Side-chain preferences of a minibinder modelled against a cucumisin-like protein

The target was a cucumisin-like protein from rosids, with the sequence MRSGILTSKSAGNSGPNSYTMKTVAPWYISGAATTVDRKFYTNLQLGNGQIIHGISVNTFSPTQNDYPLIYGGDVPAPGFNSSTSCDPTTIISKNYEEIDLETPYIAPFSSRGPNKVTSDILKPDIAAPGVDLLASWSPLSPISGVKGDLRLSIFNVVSGTSMACAHVTAAAVYLKSFHPGWSPAALKSALMTTATPLNPALNEDAEFAYGAGQINPWKAVYPGLVYDVGPNDYINFLCGQGYSAALLRIITGDNNTCTSSANARSVFNLNLPSFALSTVKSQDKDVTFGRTVTNVGLARSTYRAIVSNYSSSLNIEVVPDVLTFTSLGQRPSFTLRIQGTINADLVSFSLTWDDGTHQARSPVVVYAP

The starting design was a 75-residue minibinder, with the sequence MKVIFFNGSFSEETKDFIRELGEEDIIEAGEKLKEKAKKNGSAGALFQHNDKKFMLVFAYRDDDDSLFNLPVELS

Computed backbone of the complex, before any changes:
């Protein structure tokens, strides 16, 4: 838990089953793998069981619009037309919108929550592209305008949560270049609160598949608010989880005593940009999460809490539901209270702090193991 | 198309990869990946160089329709 270093970890390739996450420590950012080409991905898996095969490897010419890269499933690929080379973008977009091929979804191999170590901490944290192109180049190839230069050649599509991890790492470095003074937790918060949630209709595990959603690195540069966490906050959390002094010394290198209050040790008061509550179906629950946000947006701003769709059997209360800032770096606190019951395996919604310019969105899940 | 390069510290292996690939080929990779990066927030291409794997990641910038490039060494 070294200060100033954000560690990106892959979610793992043990999906699609629940409880398959292996990288669950709250000081990591764990990335799930997305794909937008469900049909293309299916063709990769139907081959010889290998994850990686080349399908369209000669893509260096920008004039190859007549060869769509996306095939598979029950719908033929349109746009193969010998007349004026048709507008394949228009035809392809129409058919793919009907099939919804352009909507990201979590790859089947991507590991799933819930978190089996700490049930009230959401994992994975975020999603990122996990299906990318294998490229190679030959520096010995001739450079020529006569026959396209083949120095950069795309041979295969590759997939894995390691690719998603690379995207999260790059996004974190990108943010750090704008904000060299931001802590690892601030970077993680910015990435999570500006992520685009995926469609739960395409991802039956919802936030246990995609966390806060797919990264948007540019939007993450200007998150408005961050949920910051220091090393002492993680130590207090571990104390509340019953970690021994010996194990704490191994993890921290130094701190041998747990002297913090019960509130500081509570998992519900660890300052994460996400919320998870495990419960039992039909059991009455009443839990309050404490959070503190830091203003990194406009010095003068007013944020209003917006709670999205939630079960009518739950009562959700944010106090205060308005945060007013007069300077950068101000750190007001709020509470999220969840009370009531669930009759489903998973109830998911979001808390968004919105000032009209910035939206800091947090996923909220209430689930029965 | 505008590609912005990360101007920070790299390992010697990453510096060698960038030098041997060259800026023109990095920009070409960005051009091939721009629409995917725009749709997904980022896109990447995996390379193998001297028994190491490198990923060129391109983050899309809405503000000026550009890409930010970062090479990532995979272990």
């Amino acid at each position: 838990m070294r200060s100033g270093i954000l560690t990106s970890k892959s979610a793992g390739n043990s999906g699609p089953n629940s409880y398959t996450m292996k990288t669950v420590a709250p000081w990591y950012i764990s990335g799930a793998a997305t794909t937008v080409d469900r049909k293309f991905y299916t063709n990769l898996q139907l081959g010889n069981g290998q994850i990686i095969h080349g399908i369209s490897v000669n893509t260096f010419s920008p004039t190859q619009n007549d060869y769509p890269l996306i095939y598979g499933g029950d719908v033929p690929a349109p746009g193969f037309n010998s007349s004026t080379s048709c507008d394949p973008t228009t035809i392809i977009s129409k058919n793919y919108e009907e099939i919804d091929l352009e909507t990201p979804y979590i790859a089947p191999f991507s590991s799933r929550g819930p978190n089996k170590v700490t049930s009230d901490i959401l994992k994975p944290d975020i999603a990122a592209p996990g299906v990318d192109l294998l490229a190679s180049w030959s520096p010995l190839s001739p450079i020529s305008g006569v026959k396209g230069d083949l120095r950069l050649s795309i041979f295969n599509v590759v997939s894995g949560t390691s690719m998603a991890c690379a995207h999260v790492t790059a996004a974190a470095v990108y943010l750090k270049s704008f904000h060299p003074g931001w802590s690892p937790a601030a970077l993680k918060s910015a990435l999570m609160t500006t992520a685009t949630p995926l469609n739960p209709a395409l991802n039956e595990d919802a936030e246990f598949a995609y966390g806060a959603g797919q990264i948007n690195p540019w939007k993450a540069v200007y998150p408005g608010l961050v949920y910051d966490v220091g090393p002492n906050d993680y130590i207090n959390f571990l104390c509340g989880q019953g970690y021994s002094a010996a194990l704490l010394r191994i993890i921290t290198g130094d701190n041998n005593t747990c002297t913090s209050s019960a509130n500081a040790r509570s998992v519900f008061n660890l300052n994460l940009p996400s919320f998870a509550l495990s419960t039992v179906k039909s059991q009455d629950k009443d839990v309050t999460f404490g959070r503190t946000v830091t203003n990194v947006g406009l010095a003068r701003s007013t944020y209003r809490a917006i709670v999205s769709n939630y079960s009518s059997s739950l009562n959700i209360e944010v106090v205060p539901d308005v945060l007013t800032f007069t300077s950068l770096g101000q750190r007001p606190s709020f509470t999220l209270r969840i009370q009531g019951t669930i009759n489903a395996d998973l109830v998911s919604f979001s808390l968004t702090w919105d000032d009209g310019t910035h939206q800091a969105r947090s996923p909220v899940v209430v689930y029965a193991p | 198309m505008k590609v912005i390069f990360f101007n920070g510290s790299f390992s010697e292996e990453t510096k060698d990869f960038i030098r041997e690939l060259g800026e023109e080929d990095i920009i070409e990779a960005g051009e091939k990946l721009k629409e995917k990066a725009k749709k997904n927030g980022s896109a990447g291409a995996l390379f193998q160089h001297n028994d190491k794997k490198f990923m060129l990641v391109f983050a899309y910038r809405d503000d000026d329709d550009s890409l930010f490039n970062l090479p990532v060494e995979l272990s």

The site combined target strands carrying Asp132, Leu133, Ala135, Trp137 and Leu152 with a helical surface that included Ala166, Ala170, Tyr174 and Pro217. The binder's second strand paired with the target backbone, its helices lay against the target strands, and its third and fourth strands covered the helical surface. All structures and binding outcomes described here were computed, and none was measured. In each round, a variant was compared with its parent, the best design up to that point.

Round 1 combined M55I and R61K in the third strand. Met55 had contacted target Asp132, Met163, Ala166 and His167, and Arg61 had lain against target Tyr174 and Trp218. Predicted binding seemed weaker than the parent's. No reliable pose emerged, so poorer reach by the shorter side chains remained a conjecture.

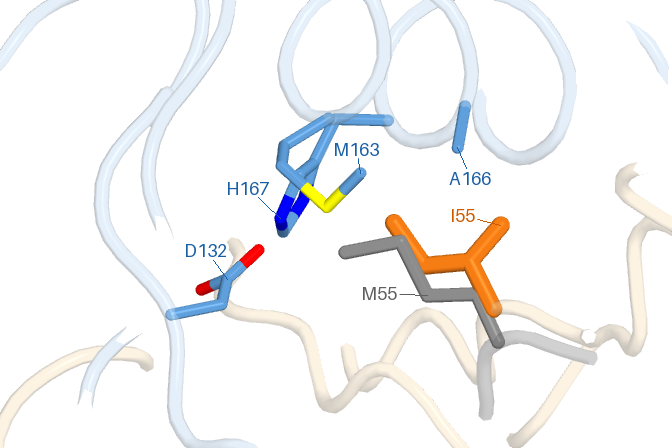
M55I laid onto the parent's pose near target Asp132, Met163, Ala166 and His167, with the old side chain gray, the new one orange and target residues blue. These views use one predicted model apiece and draw its polar contacts as dashes; the text follows the consensus of the predictions, so the two can differ.

Round 2 introduced S42I and G44Q in the second strand, where Ser42 had hydrogen-bonded to target His167 and the Gly44 backbone to target Asp132. Affinity was estimated to be lower than the parent's. The variant could not be placed with confidence, although added bulk may have crowded the strand pairing.

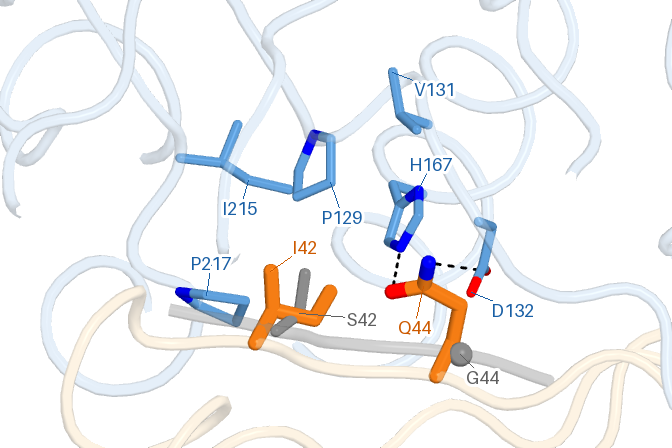
S42I and G44Q beside target Asp132 and His167.

Round 3 made E20F and L21Q in the first helix. Leu21 had rested on target Trp137, which Glu20 only grazed. All told, the variant was predicted to bind more weakly. Its pose was uncertain, but polar glutamine would plausibly suit an indole ring less well than leucine did.

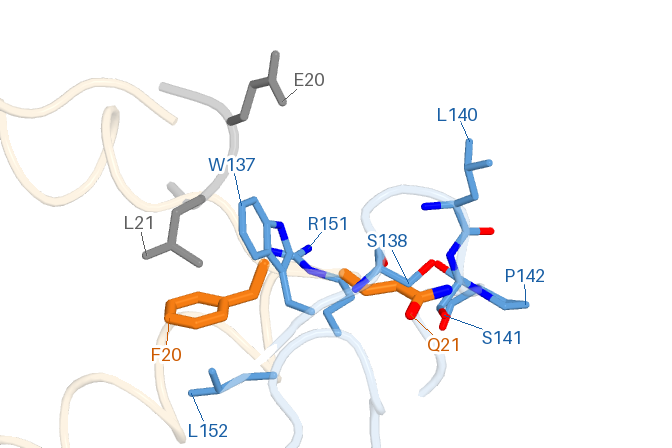
E20F and L21Q laid onto the parent's pose near target Trp137.

Round 4 tested V72K in the fourth strand, where valine had contacted target Ala166. The mutation was predicted to weaken binding. No dependable structure resulted, but a long, charged side chain probably fitted poorly on this nonpolar patch.

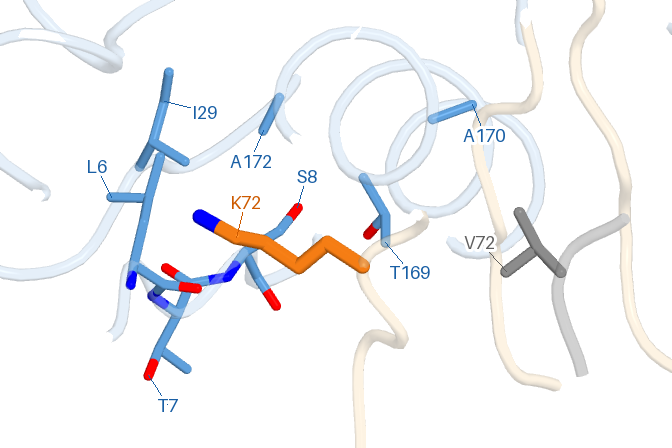
V72K laid onto the parent's pose near target Thr169 and Ala170.

Round 5 paired S9E, at a loop position without persistent target contact, with A59I, where alanine had touched target Pro217. Modelled binding was stronger, and the variant became the parent. In a shifted pose, Ile59 reached target Ala170, Ala171 and Tyr174 as well as Pro217, while Glu9 stayed unengaged. Fuller hydrophobic packing was the likely reason, although neither mutation was tested alone.

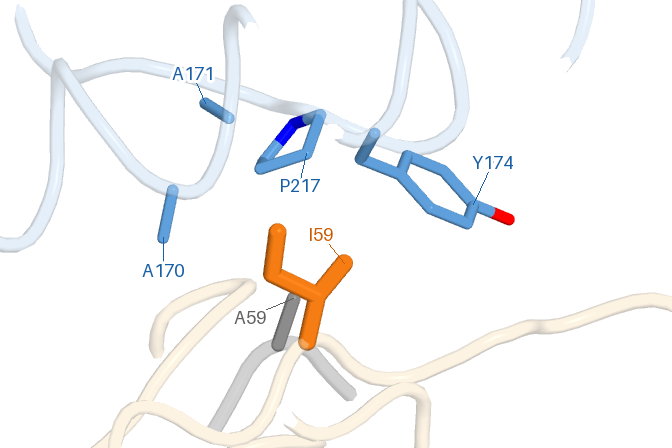
A59I among target Ala170, Ala171, Tyr174 and Pro217.

Round 6 combined D25K and D62P. Asp25, in the second helix, had brushed target Trp137 and Leu152, and loop residue Asp62 had lain on target Trp218. Assessed computationally, the variant bound more strongly than the parent and replaced it. Lys25 contacted target Leu150 and Arg151 and hydrogen-bonded to the Leu150 backbone, while Pro62 stayed on Trp218. The new bond and a stiffer, less polar loop may both have helped.

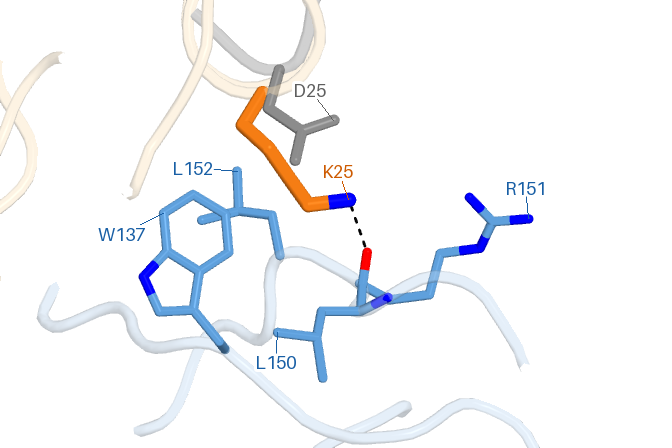
D25K near target Trp137, Leu150, Arg151 and Leu152.

Round 7 made M55K and V57Y. Met55 had covered target Asp132, Met163 and Ala166, and Val57 had met target Ala166, His167 and Ala170. Predicted binding seemed far weaker than the parent's. Lys55 formed a salt bridge with Asp132 but left Met163, Tyr57 left Ala166, and the shifted binder lost its Gly44 bond to Asp132. Charge and bulk together probably disrupted a close nonpolar fit.

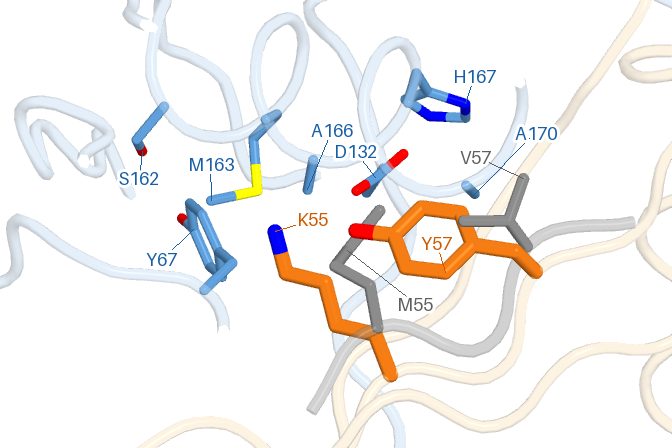
M55K and V57Y against target Asp132, Met163, Ala166, His167 and Ala170.

Round 8 introduced K39A and L70V. Lys39 had scarcely reached target Glu102, whereas Leu70, in the fourth strand, had rested on target Ala170 and Val173. Affinity was estimated to be higher than the parent's, and both mutations were carried forward. Val70 kept the same partners in a shifted pose, and Ala39 made no stable contact, so the contacts did not explain the gain.

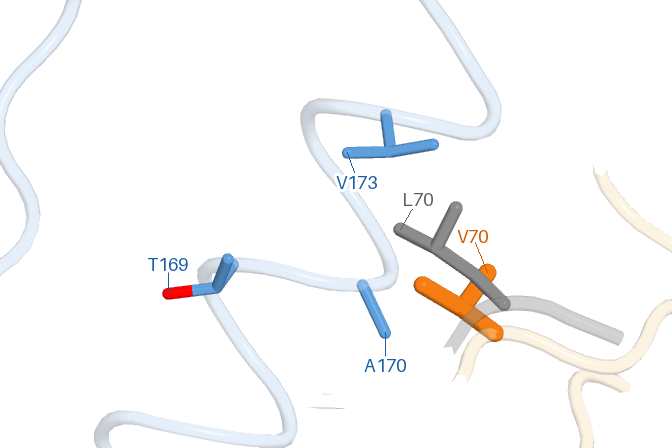
L70V beside target Thr169, Ala170 and Val173.

Round 9 combined F47L and L74D. Phe47, in the second strand, had spanned target Ala135, Ser136, Trp137 and Leu152, while Leu74 had skimmed target Ser162, Met163 and Ala166. Overall, the variant was expected to bind more weakly. Leu47 retained only Ala135, and Asp74 met target Pro88. Losing the broad aromatic surface was a plausible cause, though the added charge may have contributed.

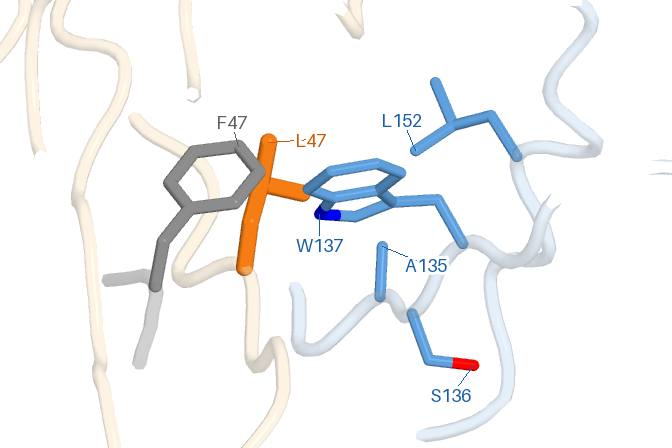
F47L near target Ala135, Ser136, Trp137 and Leu152.

Round 10 tested Q48V at a second-strand position with no lasting target contact. It was predicted to leave binding about unchanged, and the parent was retained. Valine was equally unengaged, which probably accounted for the tolerance.

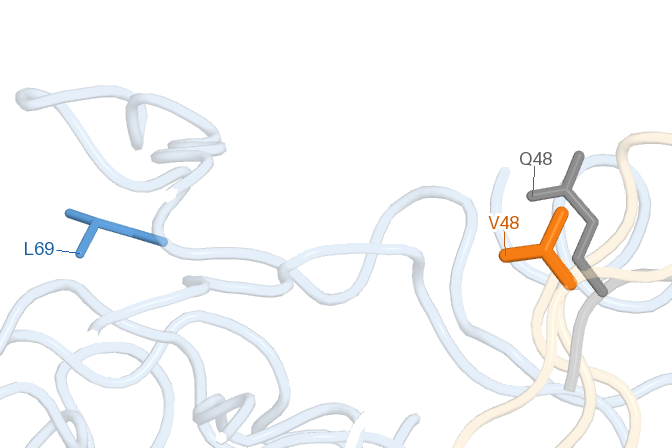
Q48V shown with target Leu69.

Round 11 made S42I alone, removing the hydroxyl that had bonded to target His167. Modelled binding was roughly steady, and the parent stood. Ile42 lay against target Pro129, His167 and Pro217, but binder Phe17 and Leu21 moved off target Trp137, so gains and losses may have cancelled. This pointed to G44Q as the liability in round 2, albeit on a different parent.

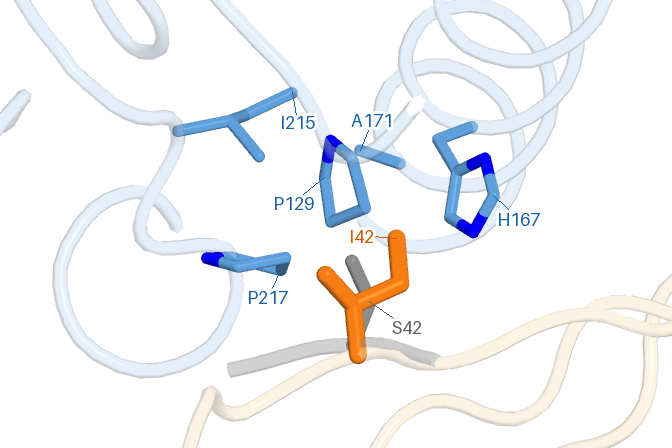
S42I among target Pro129, His167 and Pro217.

Round 12 paired A45R with V72T. Ala45 had lightly touched target Leu133 and Ala135, and Val72 had contacted target Ala166 and Thr169. In the computed assessment, the variant bound less strongly than the parent. Arg45 engaged Leu133 and Ala135, but binder Leu33 lost Leu133, and Thr72 lost Thr169. Arginine may have displaced the second helix, and added polarity at position 72 was again suspect.

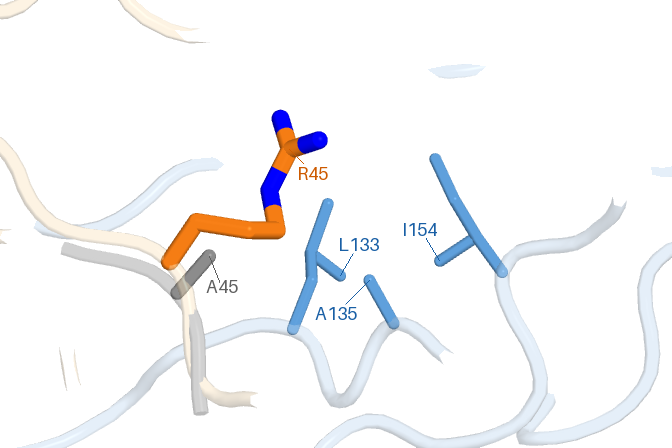
A45R near target Leu133, Ala135 and Ile154.

Round 13 combined L46V and I59E. Leu46 had paired its backbone with target Leu133 and Ala135 and contacted target Leu134 and Val158, while Ile59 had sat against target Ala170, Tyr174 and Pro217. Predicted binding seemed weaker than the parent's. Both positions kept their partners, with Val46 adding target Met163 and Glu59 bonding to the backbone of target Ala171. The cost may have lain in burying a carboxylate, or in contacts lost elsewhere as the binder moved.

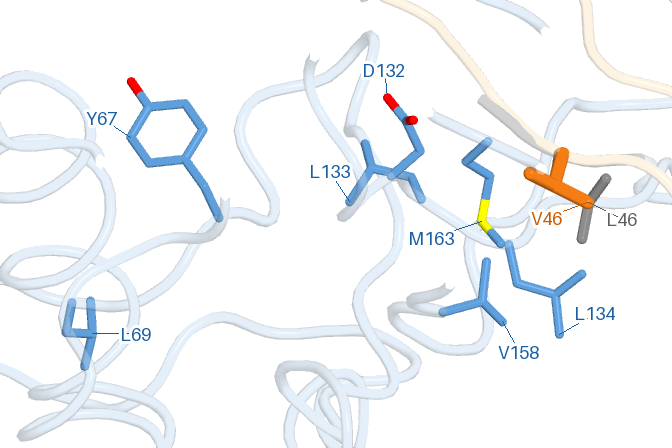
L46V beside target Leu133, Leu134, Val158 and Met163.

Round 14 introduced G44S and S75R. The Gly44 backbone had bonded to target Asp132, and terminal Ser75 had no consistent partner. Affinity was estimated to be lower than the parent's. Ser44 hydrogen-bonded to target Asp132 and His167, and Arg75 only grazed the target loop around Asp87, but the binder's second helix lost contacts at Lys25, Lys32 and Lys36. As with glutamine, a side chain at position 44 may have unseated the binder.

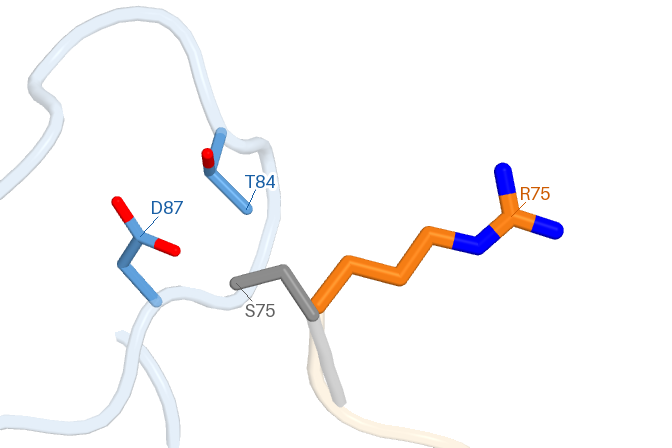
S75R near target Thr84 and Asp87, with the parent laid onto the new pose.

Round 15 tested F6A in a loop where phenylalanine had leaned on target Val173. All told, the variant was predicted to bind more strongly, and it became the parent. Ala6 hardly reached Val173, and target Trp137 exchanged its contact with binder Phe17 for one with Lys25. Removing the ring may have let the binder settle better, though the contacts gave no clear explanation.

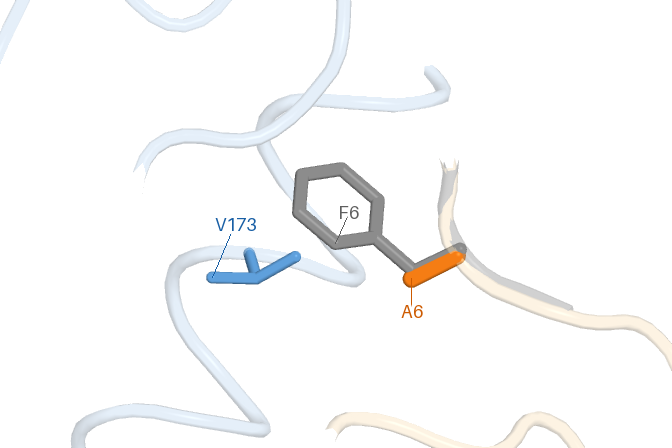
F6A near target Val173, with the parent laid onto the new pose.

Round 16 made A29R in the second helix, where alanine had just reached target Leu152. The mutation was predicted to weaken binding. Arg29 merely brushed target Ala135, while binder Lys25 and Lys32 lost packing against the target, suggesting that the long side chain pushed the helix away.

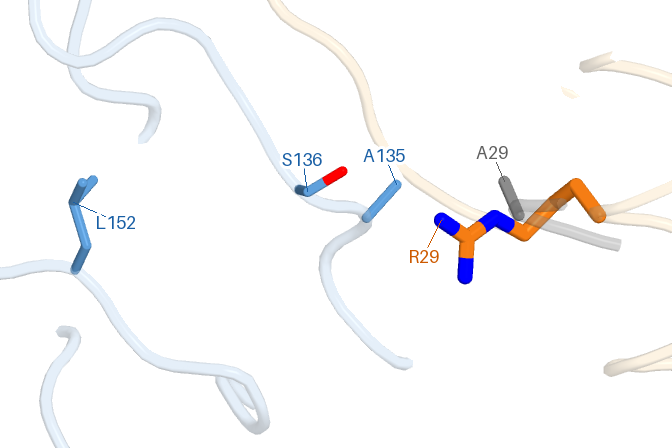
A29R near target Ala135, Ser136 and Leu152.

The best design was that of round 15, which carried F6A, S9E, D25K, K39A, A59I, D62P and L70V. It had a confidently modelled interface and was predicted to bind far more strongly than the starting design. Its sequence was MKVIFANGEFSEETKDFIRELGEEKIIEAGEKLKEKAKANGSAGALFQHNDKKFMLVFIYRPDDDSLFNVPVELS

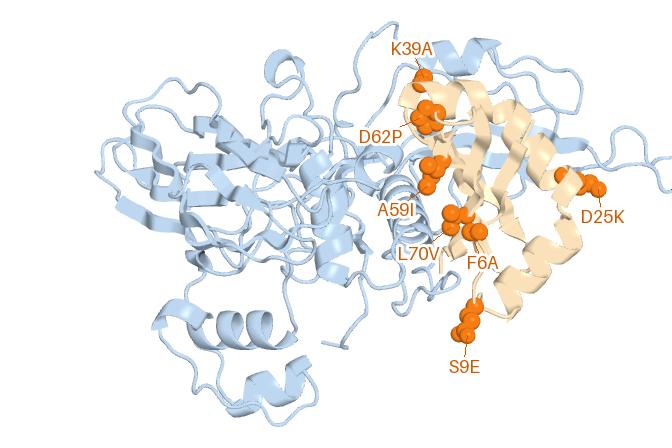
The final complex, with the target pale blue, the binder pale orange and side chains that differ from the start as orange spheres.

Taken together, the predictions favored a binder strand paired with target Leu133 and Ala135, carrying glycine at position 44, leucine at 46 and phenylalanine at 47. Against the target's helical surface they favored nonpolar side chains of moderate size: Met55, Val57, Ile59, Val70 and Val72. Around this core, binder Leu21 and Lys25 covered target Trp137, Lys36 formed a salt bridge with target Asp132, and Pro62 met target Trp218. Alanine was preferred to the large residues tried at binder positions 6 and 29, whereas 42 and 48 tolerated change. Although paired mutations left individual effects uncertain, the predictions argued against charge at 55, 59 or 72 and added bulk at 44, 45 or 57, even when these brought new contacts.